# Shaping a minibinder against a BolA family protein

A tyrosine projects from a helix of the target, a BolA family transcriptional regulator from Pseudomonadota. Aliphatic side chains, a histidine and an arginine share its helix, which leads through a loop into a β-strand.

The target sequence is: MDQSKRLIAIEERLRESLSVELLEIADESHMHKGHPGAASGGSHFALTIAAREFDGITLVERHRLIYSALAEFIPADIHALRITIITTQNSSNRAN

The starting minibinder, of 89 residues, is: NNLAGASFGPLFPFPGEKGFYTFNLGTVPYPEGVSDEEFIERAKEAAREAMRNMSEIHRRYFEENEVTEEDLVELMEDIAKIVIKNLKQ

Computed backbone of the complex, before any changes:
């Protein structure tokens, strides 16, 4: 799958599964080359996301929602995923 | 940037083969001959090892967000199961 098509598919899946308030997806494959398991030149993504479903649940539960939404892409299309969840730094307070 | 807003999550290695799977918490071997159950246990141990060895930045982040070792172990187990399920396709 073309990298641009992977980004679009991942975004569409997240928006279908979650009430997304903020979503940025970046291809970081060049930044992660040389890591163990990167031998096949796979797709490394950085995801920055805020969603209504994240309200009132723990950080780990938020990660579970994201991985559940993207499960069909793992490991075939998403070889590495770095997640930044926006709940406190850009819209409310810190502490979380 | 405020480091308290930085997120943390597992990184997965490449599809289509058993081999090594990379998580933020560590690299998890899944070579030929390793059972699914053994892979799951290796993933869980990677979480425990990460808790012992994580950077101060990550340690503070987990403390601020009330993330326990049990939480990370369960998350790594869940992700390992996703990998296993999809590799059996």
């Amino acid at each position: 799958m073309d990298q641009s098509k992977r980004l679009i598919a991942i975004e569409e899946r997240l928006r279908e599964s979650l009430s997304v308030e903020l979503l940025e997806i970046a291809d970081e494959s060049h930044m992660h080359k040389g890591h163990p398991g990167a031998a096949s030149g796979g797709s490394h993504f950085a995801l920055t996301i805020a969603a209504r479903e994240f309200d009132g649940i723990t950080l780990v539960e938020r990660h579970r929602l994201i991985y559940s939404a993207l499960a069909e892409f793992i490991p075939a299309d998403i070889h590495a995923l770095r997640i930044t969840i926006i709940t406190t730094q850009n819209s409310s307070n810190r502490a979380n | 940037n405020n480091l308290a807003g930085a997120s943390f999550g597992p990184l997965f290695p490449f599809p289509g083969e058993k081999g090594f799977y990379t998580f933020n918490l560590g690299t998890v071997p899944y070579p030929e001959g390793v059972s699914d159950e053994e892979f799951i246990e290796r993933a869980k141990e990677a979480a425990r090892e990460a808790m012992r060895n994580m950077s101060e930045i990550h340690r503070r982040y987990f403390e601020e967000n009330e993330v326990t070792e049990e939480d990370l172990v369960e998350l790594m187990e869940d992700i390992a199961k996703i990998v296993i399920k999809n590799l059996k396709q």

Initially, the target's tyrosine, Tyr67, meets the binder's Pro10 and Ile79. The binder's third helix lies along the target helix, where its Glu74 and Asp78 form salt bridges with target Arg64.

All structures and mutation effects here are computed, not measured. Each step mutates the binder and is compared with the baseline, the best design so far.

## Step 1: F14N and E74V

In the prediction, F14N with E74V appears to be neutral. Binder position 14, in the first strand, has no lasting target contact in either form. Val74 trades the salt bridge with target Arg64 for simple packing, and the binder shifts, suggesting that this charge pair is dispensable. The starting design remains the baseline.

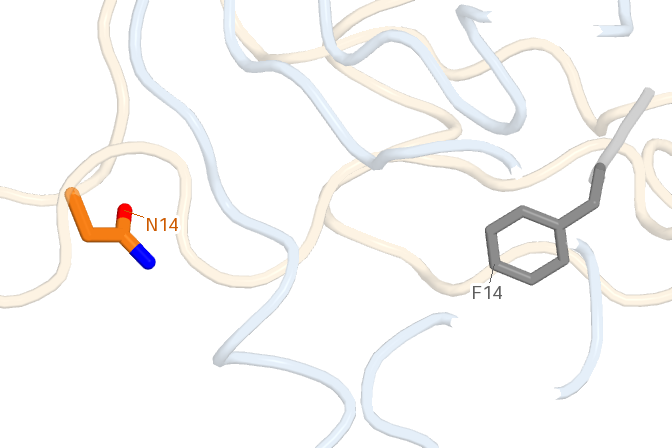
F14N, with the old binder laid onto the new pose and no target residue near enough to draw; close-ups show old side chains in gray, new ones in orange and target residues in blue. In every panel, a dashed line is a polar contact in that particular model; only those that persist from model to model count as bonds in the text.

## Step 2: T27I, Y61L and I82D

T27I, Y61L and I82D leave a far weaker predicted binder and are discarded. Beforehand, binder Tyr61 rests on target Leu59 and binder Ile82 on target Ala71 and Ile74, while Thr27 has no stable partner. The mutant cannot be placed reliably. Forcing a charged aspartate against nonpolar side chains is a plausible cause, though the other mutations may contribute.

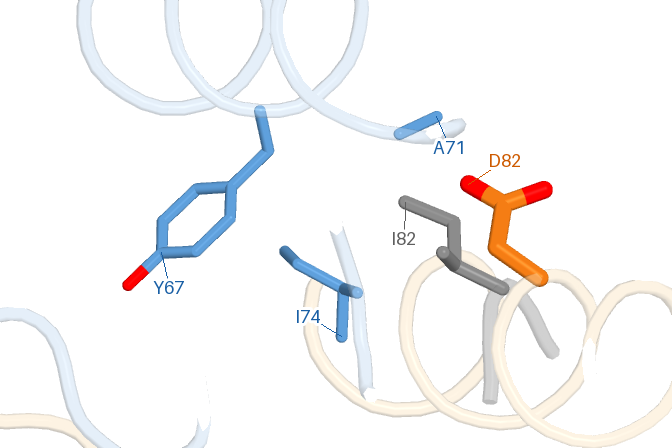
I82D beside target Tyr67, Ala71 and Ile74.

## Step 3: F20L and E74T

If F20L and E74T are applied, binding is expected to stay flat. Binder position 20, in the second strand, engages the target neither before nor after. The pose shifts and Thr74 only grazes target Arg64, again implying that this salt bridge adds little. Neither mutation is kept.

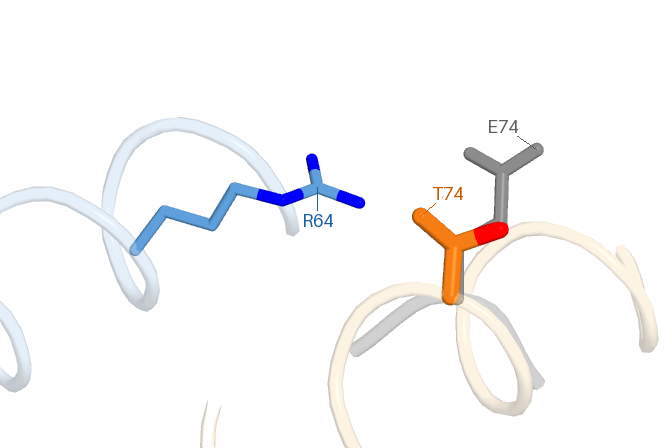
E74T beside target Arg64.

## Step 4: A4H, P10L and L87V

A4H, P10L and L87V keep predicted affinity at baseline. In a shifted pose, the binder's loop residue His4 gains a hydrogen bond to target His79 and contact with Ala80. Binder Leu10 loses proline's contact with target Tyr67, while Val87 still meets target Pro75. Gains and losses may cancel, and the baseline stands.

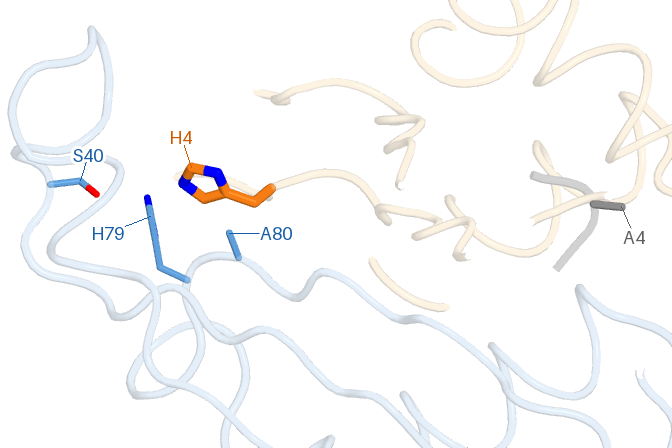
A4H near target Ser40, His79 and Ala80, with the old binder laid onto the new pose.

## Step 5: G9T and P13V

For modelled binding, G9T with P13V is beneficial. Both lie in the binder's first strand. Where glycine only brushed target Leu81, Thr9 forms backbone hydrogen bonds with His79 and Leu81. Val13, replacing an unengaged proline, bonds to the backbone of target Ile83 and lies against Arg82 and Thr84. As the pose shifts, binder Phe8 gains target Ile78, Ala80 and Leu81.

Better strand pairing is the likely explanation: β-branched residues favor extended backbones, whereas glycine is flexible and proline lacks an amide hydrogen. Both mutations enter the baseline.

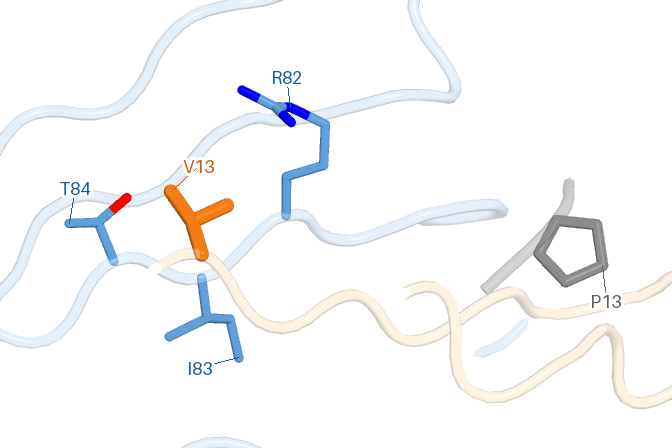
P13V beside target Arg82, Ile83 and Thr84, with the old binder laid onto the new pose.

## Step 6: F8L and L11E

In the model, F8L with L11E appears to compromise binding. The binder's loop residue Phe8 sits among target Tyr67, Ile74 and the stretch from Ile78 to Leu81; the smaller leucine no longer reaches Leu81. Binder Glu11 preserves the backbone bonds to target Leu81 and Ile83, but binder Thr22 loses its hydrogen bond to target Arg82. Either mutation could be responsible, and both are dropped.

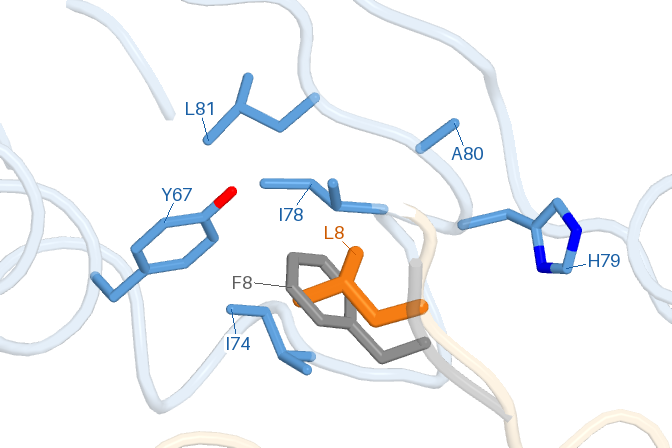
F8L among target Tyr67, Ile74 and Ile78 through Leu81.

## Step 7: F8L and F12L

F8L and F12L leave a much weaker predicted binder. Binder Leu8 retains only target Ile78. In the first strand, Phe12 spans target Leu59 and His63, but leucine reaches only His63. Shrinking both aromatic side chains probably loosens the packing around the paired strand. The baseline is unchanged.

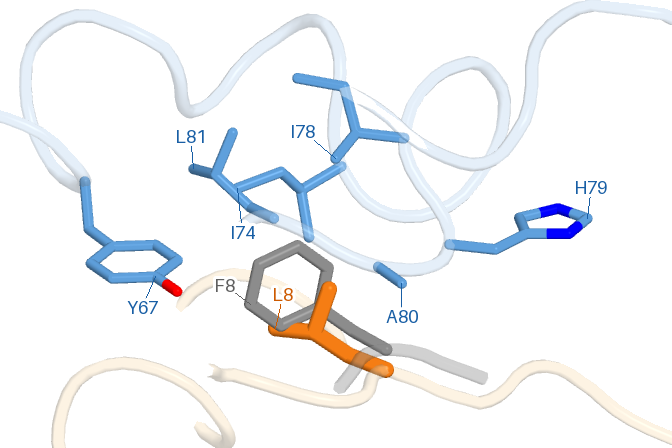
F8L with target Tyr67, Ile74, Ile78 and their neighbors.

## Step 8: L11M, Y30K and E74D

With L11M, Y30K and E74D applied, predicted binding goes up. Binder Met11 keeps leucine's backbone bonds and its contact with target Arg82, and adds packing against Ala80 and Leu81. Binder Pro10 regains target Tyr67. Position 30 stays unengaged, and Asp74 gives up the salt bridge to target Arg64. Flexible methionine may fit the target strand better, but its effect is not isolated. All three are carried forward.

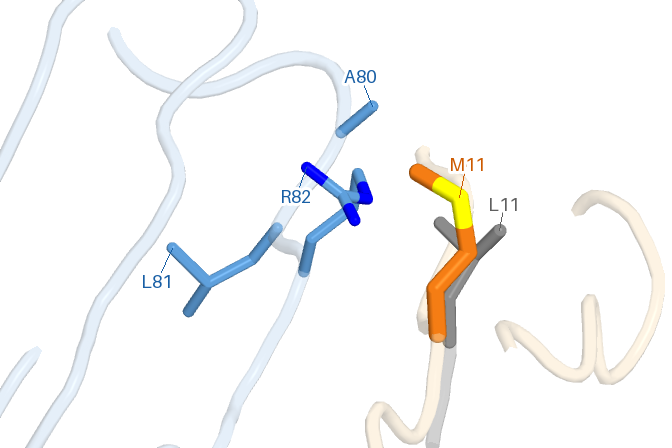
L11M beside target Ala80, Leu81 and Arg82.

## Step 9: F8N, Y61W and N65L

Against the baseline, F8N, Y61W and N65L sharply lower computed affinity and are rejected. The binder shifts, and its small, polar Asn8 holds none of phenylalanine's contacts. In the second helix, Tyr61 and Asn65 both lean on target Leu59, whereas Trp61 disengages and Leu65 scarcely reaches it. Nonpolar packing seems to suffer at both ends of the site.

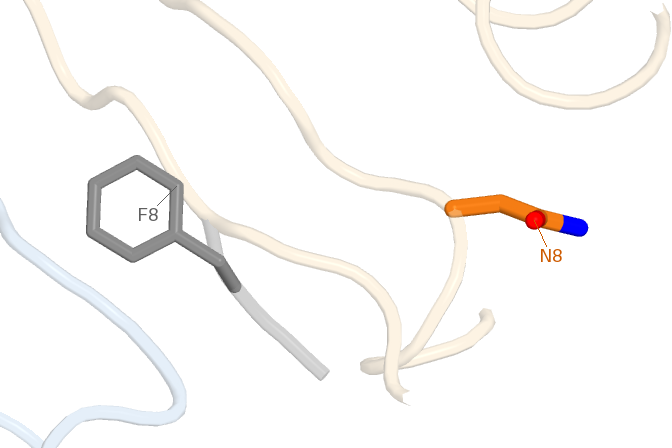
F8N, with the old binder laid onto the new pose and no target residue close enough to draw.

## Step 10: G5S and F12L

For predicted binding, G5S with F12L is harmful. Binder loop position 5 only skims the target as either residue. Leu12 again keeps target His63 but loses Leu59, as does binder Asn65 its contact with Leu59. The missing ring is the likelier cause, and neither mutation is retained.

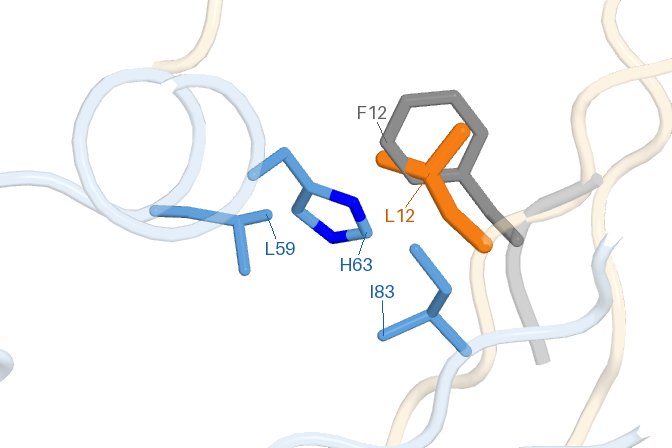
F12L beside target Leu59, His63 and Ile83.

## Step 11: F8L, P10M and L87N

As computed, F8L, P10M and L87N appear to weaken binding. Binder Leu8 keeps target Tyr67, Ile74 and Ile78 but loses His79 through Leu81. Met10 meets target Tyr67 as proline does, and Asn87 gives up leucine's faint contact with target Pro75. An underfilled pocket around binder position 8 would explain the result. The baseline holds.

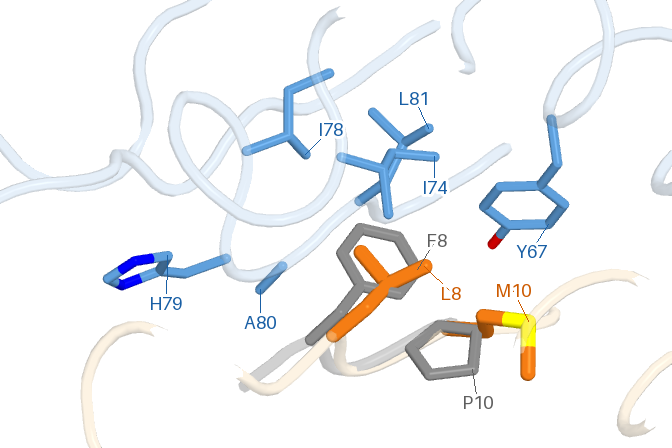
F8L and P10M with target Tyr67, Ile74 and Ile78 through Leu81.

## Step 12: N65T and V67A

N65T and V67A make a weaker binder in the model and are set aside. Binder Thr65 preserves the contact with target Leu59. In the following loop, Val67 covers target Leu59 and Val60, while alanine hardly reaches Val60; binder Tyr61 also leaves Leu59. This patch seems to need more nonpolar bulk than a methyl group supplies.

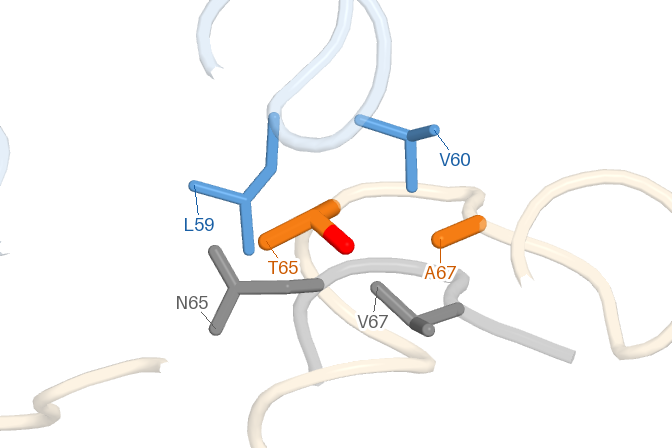
N65T and V67A beside target Leu59 and Val60.

## Step 13: F8S and L75Y

If F8S and L75Y are introduced, binding is predicted to go down. The pose shifts, and binder Ser8 merely brushes target Tyr67, Ile74 and His79. On the third helix, Tyr75 keeps leucine's contacts with target Val60, Arg64 and Tyr67 and adds His63. That addition apparently cannot make up for the lost phenylalanine, and the pair is dropped.

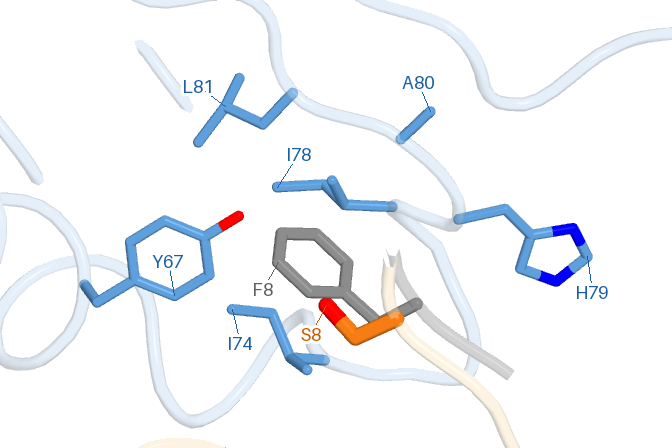
F8S with target Tyr67, Ile74 and Ile78 through Leu81.

## Step 14: A6D and S7Q

A6D and S7Q hold modelled affinity at baseline. Both binder loop positions make only glancing contacts before and after, position 6 with target Pro75 and position 7 around Pro75 and His79. Such rim positions probably leave polar groups free to face water. Neither mutation is adopted.

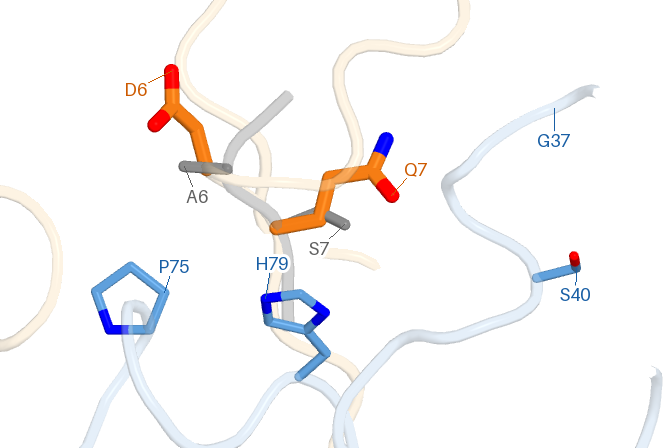
A6D and S7Q near target Gly37, Ser40, Pro75 and His79.

## Step 15: F8L and V67I

For computed binding, F8L with V67I is very harmful, and the baseline stays. Binder Leu8 retains only target Ile74. Ile67 covers target Leu59 and Val60 as valine does, yet binder Asn65 loses Leu59, and binder Pro10 and Leu75 lose target Tyr67. The damage spreads beyond the mutated positions, but the contacts do not reveal each mutation's share.

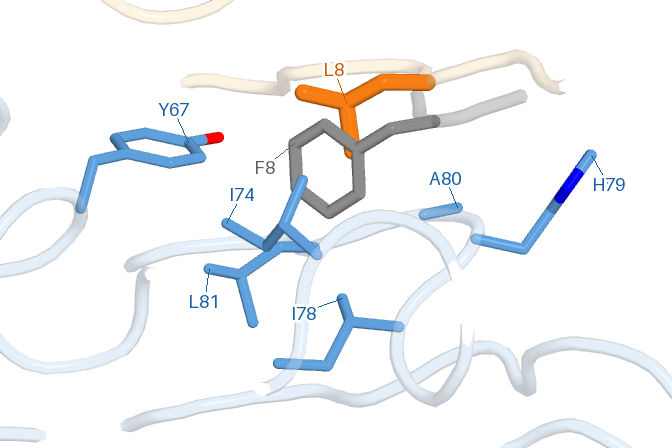
F8L shown with target Tyr67, Ile74 and Ile78 through Leu81.

## Step 16: T9S, F12L and G19K

In the prediction, T9S, F12L and G19K appear to compromise binding severely. Binder Ser9 loses the backbone bonds to target His79 and Leu81, Leu12 loses target Leu59 and His63, and loop position 19 remains unengaged. In the altered pose, binder Phe8 leaves target Tyr67, Ile74 and Ile78, and binder Thr27 pairs with target His79. Losing a β-branch and a ring together may unseat the first strand. None is kept.

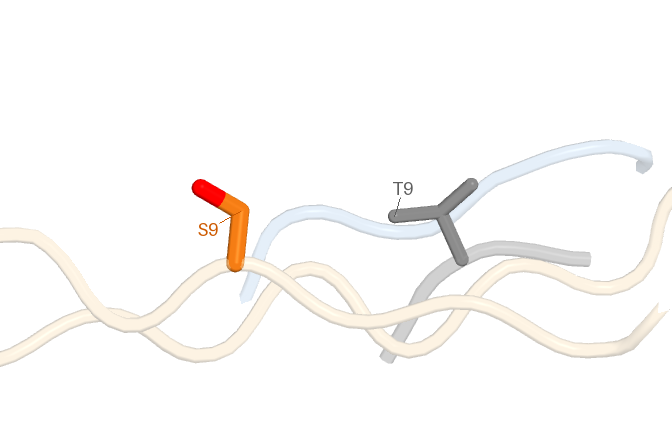
T9S, with the old binder laid onto the new pose and no target residue within drawing range.

## Step 17: V13R and F39V

Relative to the baseline, V13R with F39V raises predicted affinity, and both are kept. Binder Arg13 preserves the backbone bond to target Ile83 and exchanges valine's packing on Ile83 and Thr84 for a hydrogen bond to Thr84. Binder Thr22 also settles against target Arg82. These gains may outweigh the repulsion expected between Arg13 and nearby Arg82. Position 39, in the binder's first helix, has no stable target contact either way, though an indirect effect is possible.

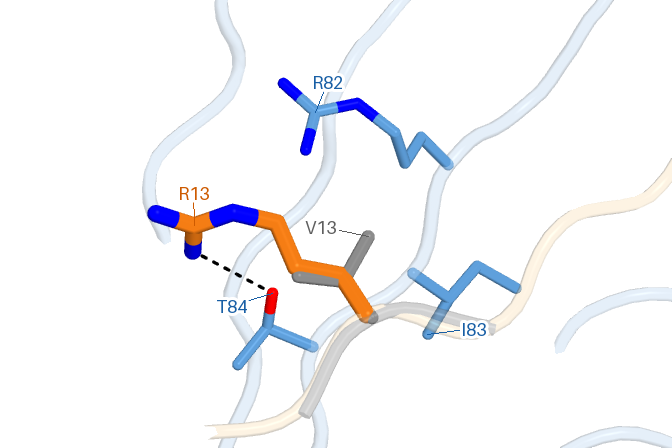
V13R beside target Arg82, Ile83 and Thr84.

## What the target wants from a binder

The best design carries G9T, L11M, P13R (by way of valine), Y30K, F39V and E74D. It is predicted to bind far better than the start, with a confidently modelled interface.

Its sequence is: NNLAGASFTPMFRFPGEKGFYTFNLGTVPKPEGVSDEEVIERAKEAAREAMRNMSEIHRRYFEENEVTEEDLVDLMEDIAKIVIKNLKQ

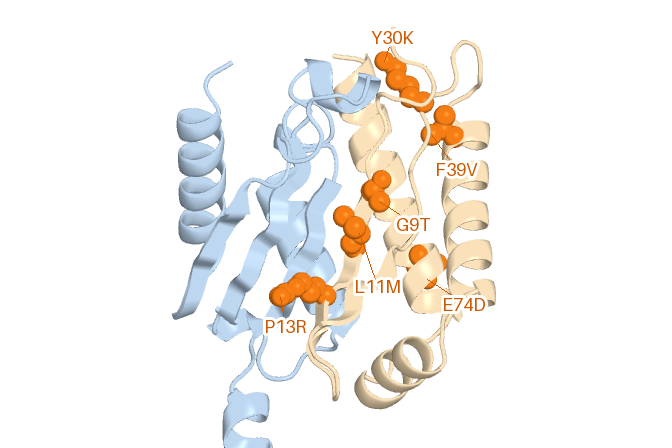
The final complex, with the target in pale blue, the binder in pale orange and side chains that differ from the start as orange spheres.

The predictions favor a binder strand that pairs with the backbone of target His79, Leu81 and Ile83. This role suits β-branched threonine at binder position 9, flexible methionine at 11 and a residue with a free backbone amide at 13, where arginine also bonds to target Thr84. They favor aromatic rings alongside: binder Phe8 between target Tyr67 and the loop and strand beyond it, and Phe12 across target Leu59 and His63. Every variant replacing either ring fares worse, although always in company with other mutations.

Along the target helix, the favored cover is largely nonpolar. Binder Tyr61, Phe62, Asn65 and Val67 surround target Leu59, while binder Leu75, Ile79 and Ile82 meet target Tyr67. Binder Asp78 keeps a salt bridge to target Arg64, and Asn86 bonds to the target backbone at Ala71 and Ile74, though neither is tested by mutation.

The predictions tolerate change at binder positions 6, 7 and 74. They disfavor designs that shrink the rings at 8 or 12, trim position 67 to alanine or put aspartate at 82, as well as the combination of glycine at 9 and proline at 13 in the pairing strand.